Nanobody variants against the bacterial ATP synthase epsilon chain

The target is the epsilon chain, a small subunit of bacterial ATP synthase. The site spans a face of beta strands, the adjoining loops and a helix near the C terminus, and it mixes nonpolar surface with polar and charged side chains.

Target sequence: MKLNVYTPLATVLDGWDVTYLRAEDESGAFGILPGHADFLTALTVSVVTWRDLEGAEHHVAVRGGIFEVRGGEITIATKEAVQSDDLIRLEAEVLSAFRRAQEEDKAARTDAQRLYLAAIRQICCFLRDERGKGARLYE

Starting nanobody (VHH) sequence: QVQLVETGGGLVQPGGSLRLSCTASGFTVRFKIMTWYRQAPGKQRELVAVIFTRVGRTNYTDSVRGRFTISRDNTKNMVYLQMNSLKPEDTAVYYCNVLLSDSWGQGTQVTVSS

In silico complex, binder last:
Amino acid sequence: MKLNVYTPLATVLDGWDVTYLRAEDESGAFGILPGHADFLTALTVSVVTWRDLEGAEHHVAVRGGIFEVRGGEITIATKEAVQSDDLIRLEAEVLSAFRRAQEEDKAARTDAQRLYLAAIRQICCFLRDERGKGARLYE
Amino acid sequence: QVQLVETGGGLVQPGGSLRLSCTASGFTVRFKIMTWYRQAPGKQRELVAVIFTRVGRTNYTDSVRGRFTISRDNTKNMVYLQMNSLKPEDTAVYYCNVLLSDSWGQGTQVTVSS
Repeated sequence: MKLNVYTPLATVLDGWDVTYLRAEDESGAFGILPGHADFLTALTVSVVTWRDLEGAEHHVAVRGGIFEVRGGEITIATKEAVQSDDLIRLEAEVLSAFRRAQEEDKAARTDAQRLYLAAIRQICCFLRDERGKGARLYE
Repeated sequence: QVQLVETGGGLVQPGGSLRLSCTASGFTVRFKIMTWYRQAPGKQRELVAVIFTRVGRTNYTDSVRGRFTISRDNTKNMVYLQMNSLKPEDTAVYYCNVLLSDSWGQGTQVTVSS
């Protein structure tokens, strides 16, 4: 399975091998294994953790975004990402900064934030199709 | 540095067709979620279509589903919007973008009028 992580202007991770991946949406943490069914959700401000072919764990902090599993590939489109081997720093410092930035975007109510939320609703179908799915969009 | 240029708009009669093009420079569309938006006079910009350019998955707002088709050419770094069975309510300036971007091109005007 391959992991890809993008921001609007950059590729953060391109084609990393994954044997296991853990991520978080509004319903909580979830895991992805090879052969996982197609899946689409919206991530929180959280750390994504994956295991490579050698069993080593890797981490990337993400500031929300779209998470998709399709055809043996995992794609994350996020506003910001920070990869680090220092999980304590990611959780203590980077996530705190990301949560603040996310709240500032919501308070500003920019066209970009509104259009992002509209795209999430259209892509995830969260509010129309599955009441118990648990993923919730920021509004 | 990073630019998105929309072309292909024009004046067309109801029931007609147009194909919009989006040329990207300064980044590669292949790995992005690319979008088309539109803004009618006096209204807010609204989502029209999305494409996951790596795998080709698409989605559309209900008002255009079945009439519009978003596509990409990763080798030319371009995204397209084929618009068929055009209606007066499709009259707007159309913009392409990368999901989550705050930067906008000038857009391309589509006018549907008899």

All structures and binding changes are computed rather than measured, with each outcome reflecting how favorably a variant's predicted interface is rated. Numbering is sequential along each chain and follows no antibody scheme. Every swap is in the binder, and each design is built on and compared with the template, the best design up to that point.

Design 1. R54Y/L99Y changes binder R54 in CDR2, which forms a salt bridge with target E73, and binder L99 in CDR3, which rests against target I66 and Y116. The design comes out behind in the prediction. It cannot be placed reliably on the target, so the contacts of the tyrosines are unknown. Loss of the charge pair or crowding by the larger ring at position 99 could be responsible.

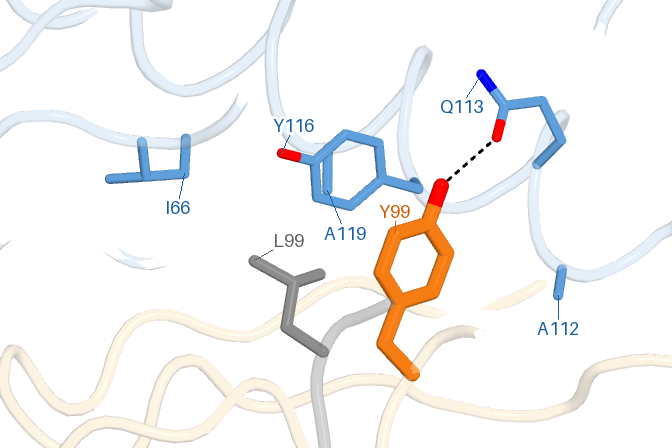
The L99Y swap near target I66, Y116 and A119, with the old side chain in gray, the new one in orange and target residues in blue. Dashes in these pictures mark polar contacts in a single prediction; some don't hold up in repeat predictions, and the text doesn't count them.

Design 2. F31W enlarges a CDR1 ring that lies against target Y6. Predicted affinity is essentially unchanged, and the swap is not kept. The tryptophan also lies against Y6, while the salt bridge between binder D102 and target K79 disappears elsewhere. The extra ring surface seems to add little here.

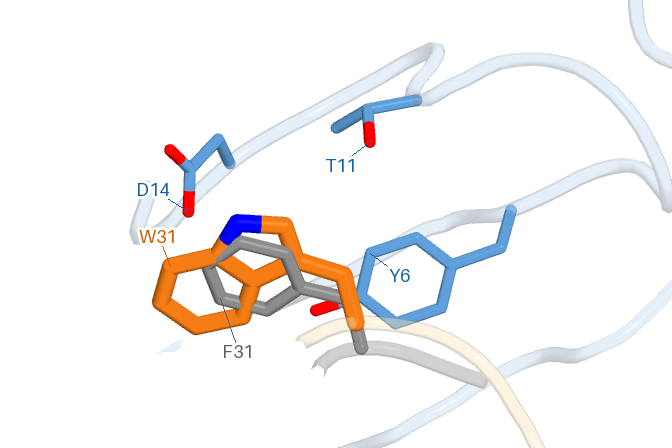
F31W beside target Y6, T11 and D14.

Design 3. D102Q removes the CDR3 charge that pairs with target K79. The prediction puts this design about level with the template, which stays in place. The glutamine only grazes target A112, and backbone hydrogen bonds involving target P8 and K79 are lost. Meanwhile binder R57 reaches target F126 and E130, and binder N59 gains a hydrogen bond to target Q122. Either these changes offset one another or the original salt bridge contributes little.

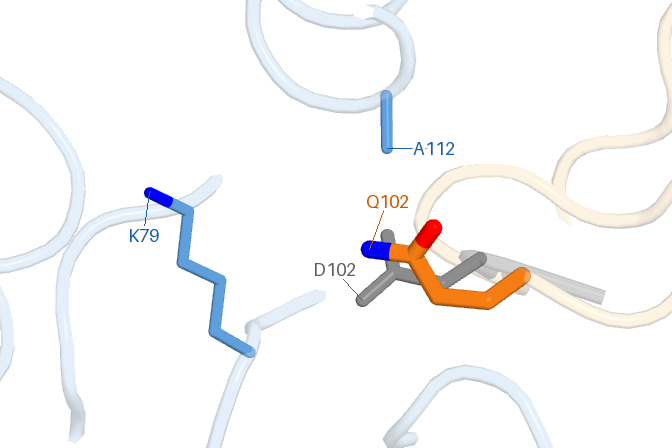
D102Q with target K79 and A112.

Design 4. N59D/L99K/L100N alters binder N59, which hydrogen-bonds to the backbone of target Q122, and two CDR3 leucines. L99 contacts target I66 and Y116, while L100 contacts target T78, K79 and Y116 and bonds to K79 through its backbone. Predicted affinity falls sharply, and no dependable pose emerges. Charged or polar groups are costly to bury where leucines once sat, which is a likely cause, although N59D may contribute too.

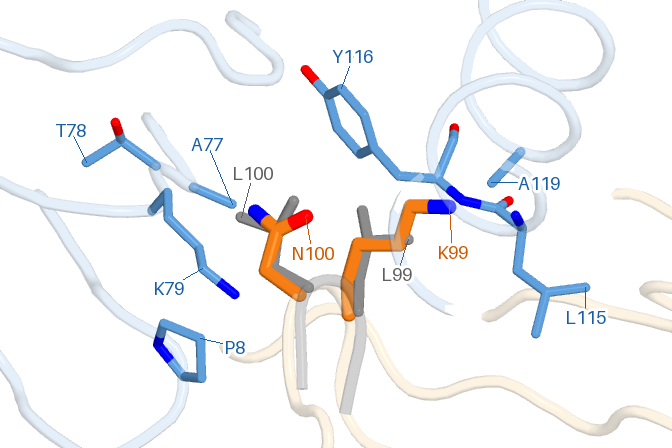
L99K and L100N, superposed on the template's pose, near target T78, K79, L115 and Y116.

Design 5. L100R puts a long, positively charged side chain in place of the leucine that meets target T78, K79 and Y116. This design trails the template in the prediction, and its position on the target is uncertain. Arginine would bring its charge close to target K79 while giving up a compact nonpolar contact, which suggests that position 100 prefers a hydrophobic residue.

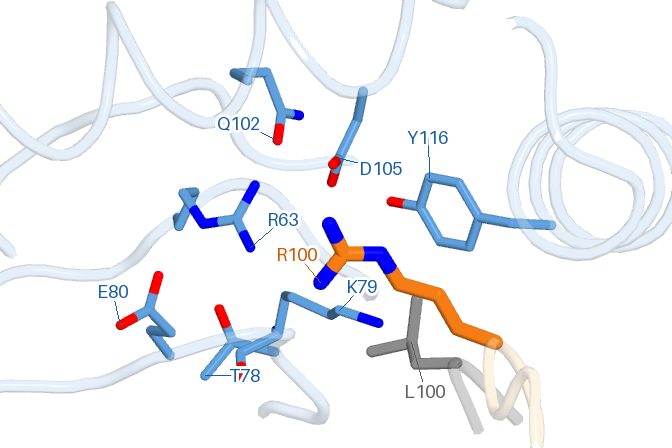
L100R, superposed on the template's pose, among target R63, T78, K79, E80 and Y116.

Design 6. F31T/R54Y replaces the binder ring that touches target Y6 and the arginine paired with target E73. Predicted affinity falls. The modelled complex is too uncertain to assign new contacts. Designs 1 and 6 share R54Y, which hints that the arginine is useful, but that swap is never tested alone.

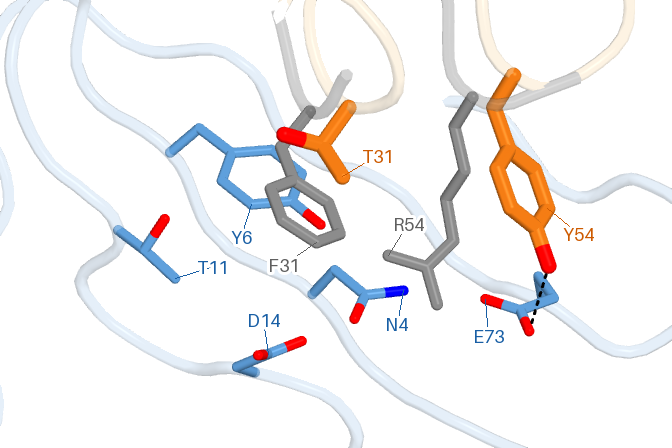
F31T and R54Y near target N4, Y6, D14 and E73.

Design 7. K32Y/I33V changes neighbors in CDR1. Binder K32 hydrogen-bonds to the backbone of target T7, P8 and A10, and binder I33 sits against target I66 and A77. The pair comes out behind in the prediction, leaving the starting design as the template. No trustworthy pose is available to explain this. Valine may cover the nonpolar patch less well, but the two swaps cannot be separated here.

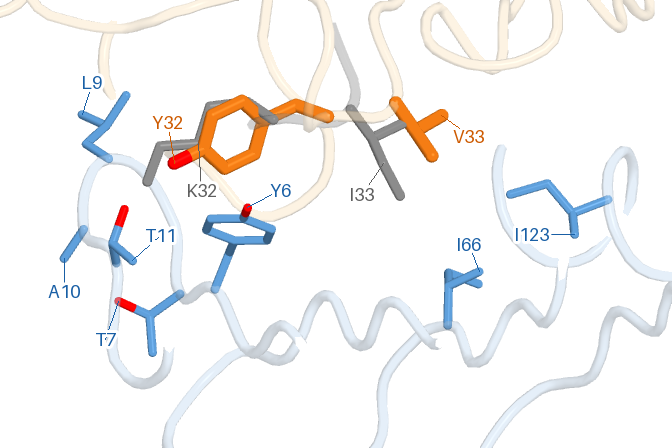
K32Y and I33V with target Y6, T7, A10, T11 and I66.

Design 8. V55T/L100F changes binder V55, which leans on target R70, and binder L100, next to target T78, K79 and Y116. Predicted affinity rises, and this design becomes the template. The threonine keeps the R70 contact and adds a hydrogen bond to target E68. The phenylalanine retains the leucine's packing partners and extends to target P8, G65 and A77, although binder L99 leaves target Y116. A broad, uncharged ring plausibly fills the space between strands and helix more fully, but either swap could supply the gain.

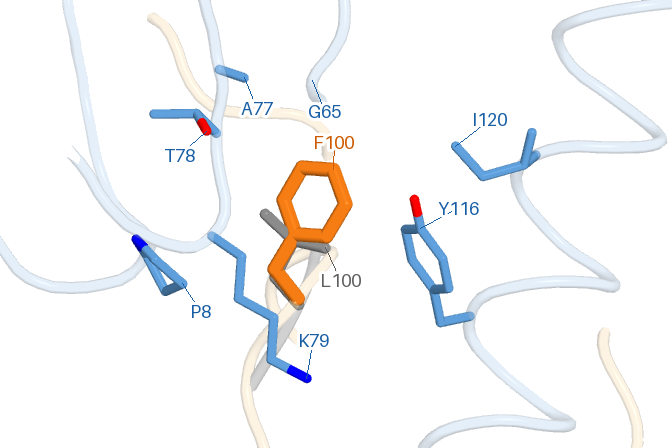
L100F among target P8, G65, A77, T78, K79 and Y116.

Design 9. K32Y is made alone, replacing a lysine that now touches target Y6 and hydrogen-bonds to the backbone of target T7 and P8. The design comes out ahead in the prediction and is carried forward. The tyrosine lies against Y6 and hydrogen-bonds to target T11, including its backbone. Binder I33 gains packing and a backbone hydrogen bond with Y6, and binder F31 moves from Y6 to target D14. This closer fit of CDR1 appears to outweigh the loss of the salt bridge from binder R54 to target E73. The result also points toward I33V as the liability in design 7, although the templates differ.

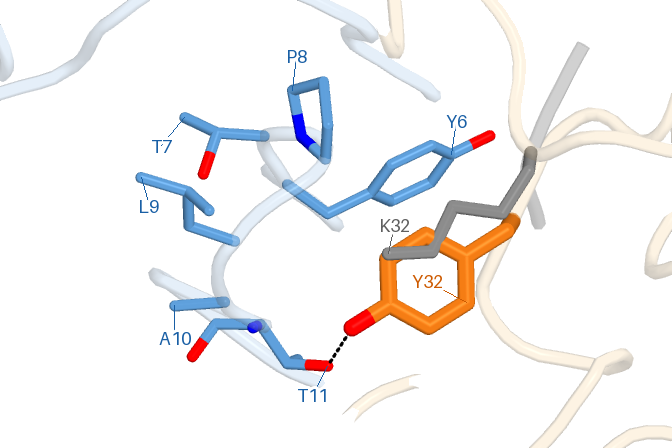
K32Y alongside target Y6, T7, P8 and T11.

Design 10. I33F introduces a ring where the isoleucine contacts target Y6, I66 and A77 and bonds to Y6 through its backbone. Predicted affinity drops steeply. The binder shifts on the target, and the phenylalanine meets target I66 and I123 while losing Y6 and A77. Binder Y32 also loses a hydrogen bond to target T11, and binder F31 and F52 leave target D14 and L40, respectively. With these neighbors, the larger side chain seems to push CDR1 out of position.

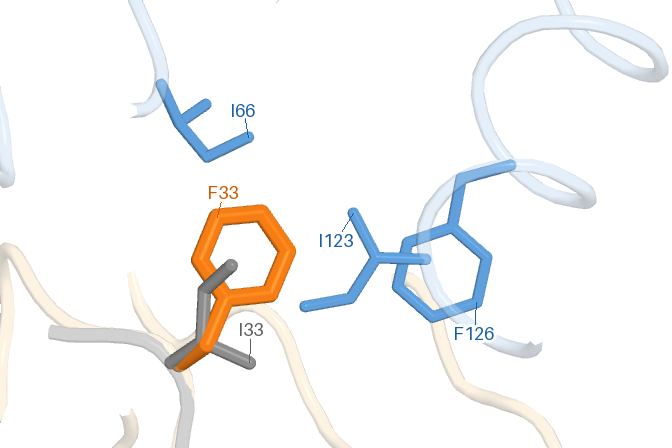
I33F near target I66, I123 and F126, with the template binder superposed on the variant's pose.

Design 11. N59L replaces a CDR2 asparagine that only brushes target Q122, I123 and L127. The prediction places the design behind the template. The leucine reaches target F126, but binder V50, F52 and L99 all lose contact with target I123. The new nonpolar contact apparently comes at the expense of more useful packing on the helix.

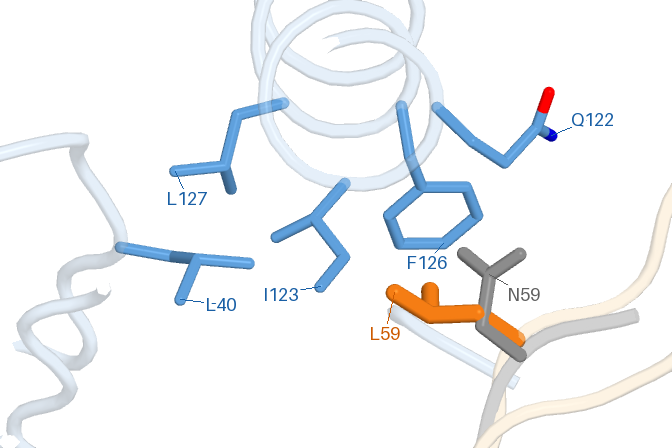
N59L beside target Q122, I123, F126 and L127.

Design 12. F31K/Y32K/I33F rewrites the CDR1 stretch in which F31 touches target D14, Y32 engages target Y6 and T11, and I33 meets target Y6, I66 and A77. It comes out far behind in the prediction. Binder K31 forms a salt bridge with D14 and a hydrogen bond to target N4, while K32 bonds to the backbone of target P8 instead of T11. Binder F33 extends to target I123 and F126, the pose moves, and binder F52 loses target L40, I66 and I123. The new charge pair probably cannot make up for the displaced packing and the lost T11 bonds.

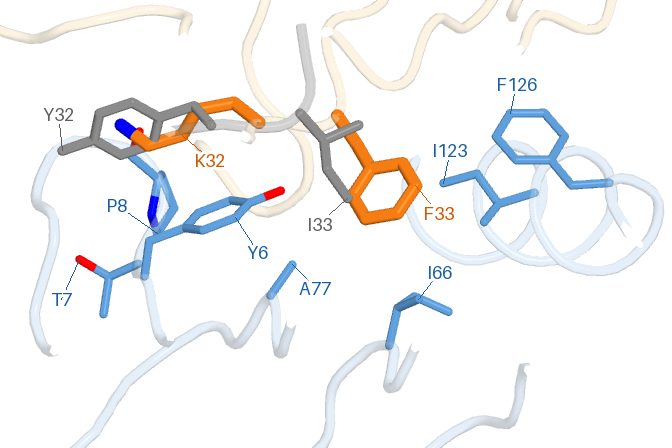
Y32K and I33F with target Y6, P8, I66, A77, I123 and F126.

Design 13. F31K/I33F/T53P changes binder F31, next to target D14, and binder I33, against target Y6, I66 and A77, along with T53 in CDR2, which has no consistent target contact. Predicted affinity rises, making this the new template. The lysine pairs with D14, and the phenylalanine preserves the backbone bond to Y6 and the packing on I66 and A77. The proline rests on target T75, and binder R54 regains its salt bridge with target E73, although binder F52 leaves I66 and T55 leaves target E68. Given designs 10 and 12, proline may shape CDR2 so that F33 fits while Y32 holds CDR1 in place, but no swap is isolated here.

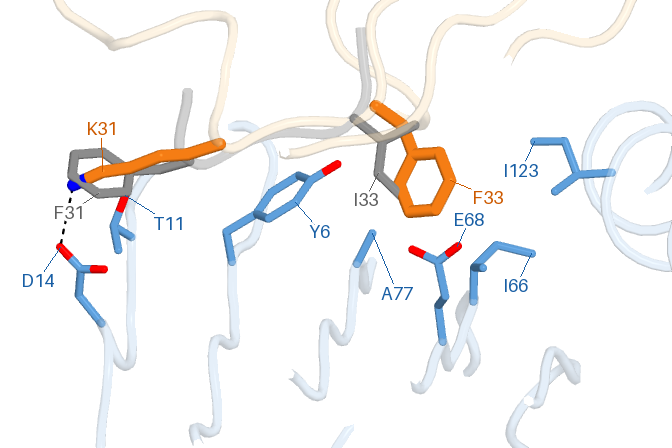
F31K and I33F near target Y6, D14, I66 and A77.

Design 14. P53N exchanges the proline on target T75 for a more flexible, polar residue. The design falls behind in the prediction. The asparagine keeps the T75 contact and even adds a hydrogen bond to it, so the contacts do not explain the result. Proline's value may lie in restraining the loop's backbone.

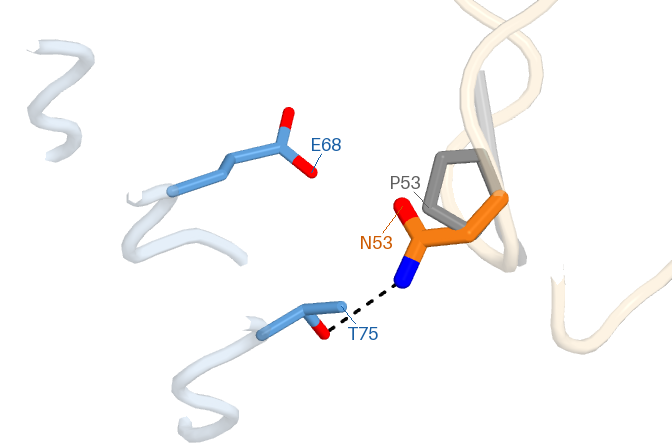
P53N with target E68 and T75.

Design 15. Y32Q/F52L/T55S shrinks three binder side chains: Y32 at target Y6 and T11, F52 at target L40, E68 and I123, and T55 at target R70. A large fall in predicted affinity follows. The glutamine bonds to the backbone of target T7 instead, the leucine scarcely reaches E68, and the serine makes no lasting contact. Binder K31 now touches Y6, but F33 loses its backbone bond there. Loss of aromatic packing is a likely cause, though the share of each swap is unknown.

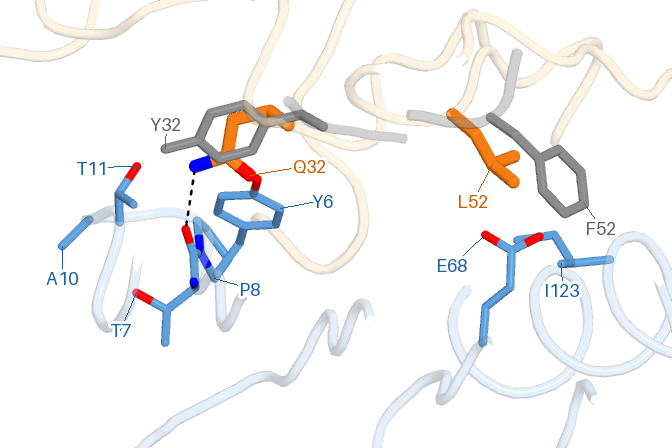
Y32Q and F52L near target Y6, T7, T11, E68 and I123.

Design 13 ranks highest overall and is far ahead of the start in predicted affinity. It carries F31K/K32Y/I33F/T53P/V55T/L100F, and its interface is modelled with confidence.

Final sequence: QVQLVETGGGLVQPGGSLRLSCTASGFTVRKYFMTWYRQAPGKQRELVAVIFPRTGRTNYTDSVRGRFTISRDNTKNMVYLQMNSLKPEDTAVYYCNVLFSDSWGQGTQVTVSS

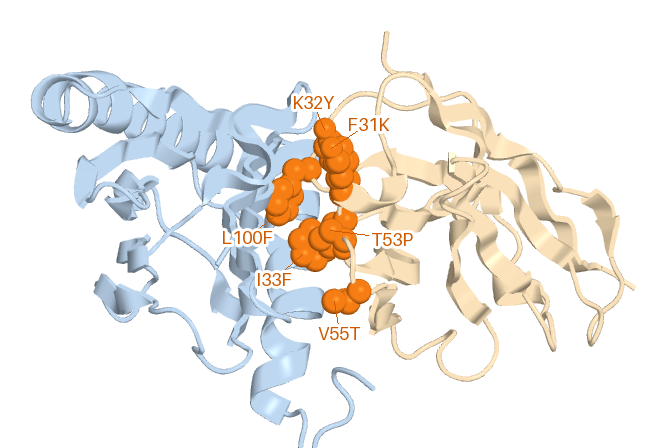
The whole final complex, with the target in pale blue, the binder in pale orange and the side chains that differ from the start as orange spheres.

On the target's strands, the predictions favor aromatic packing bordered by polar contacts. The clearest preference is for tyrosine at binder position 32, where it can both lie against target Y6 and hydrogen-bond to T11. Position 33 suits a hydrophobic side chain over target I66 and A77, with phenylalanine favored only in the company of binder K31, Y32 and P53. Proline is preferred to asparagine at 53, and positive residues at 31 and 54 complement target D14 and E73.

Between the strands and the helix, the favored design has phenylalanines at binder positions 52 and 100, the latter introduced together with threonine at 55. Binder V50, F52 and L99 cover target I123, while framework residues Y37, L47 and W104 lie along the helix at target L115, A119 and Q122. The predictions argue against arginine at 100, leucine at 59 and phenylalanine at 33 without its supporting swaps. They also disfavor combinations that make 99 and 100 polar or strip the rings from 32 and 52.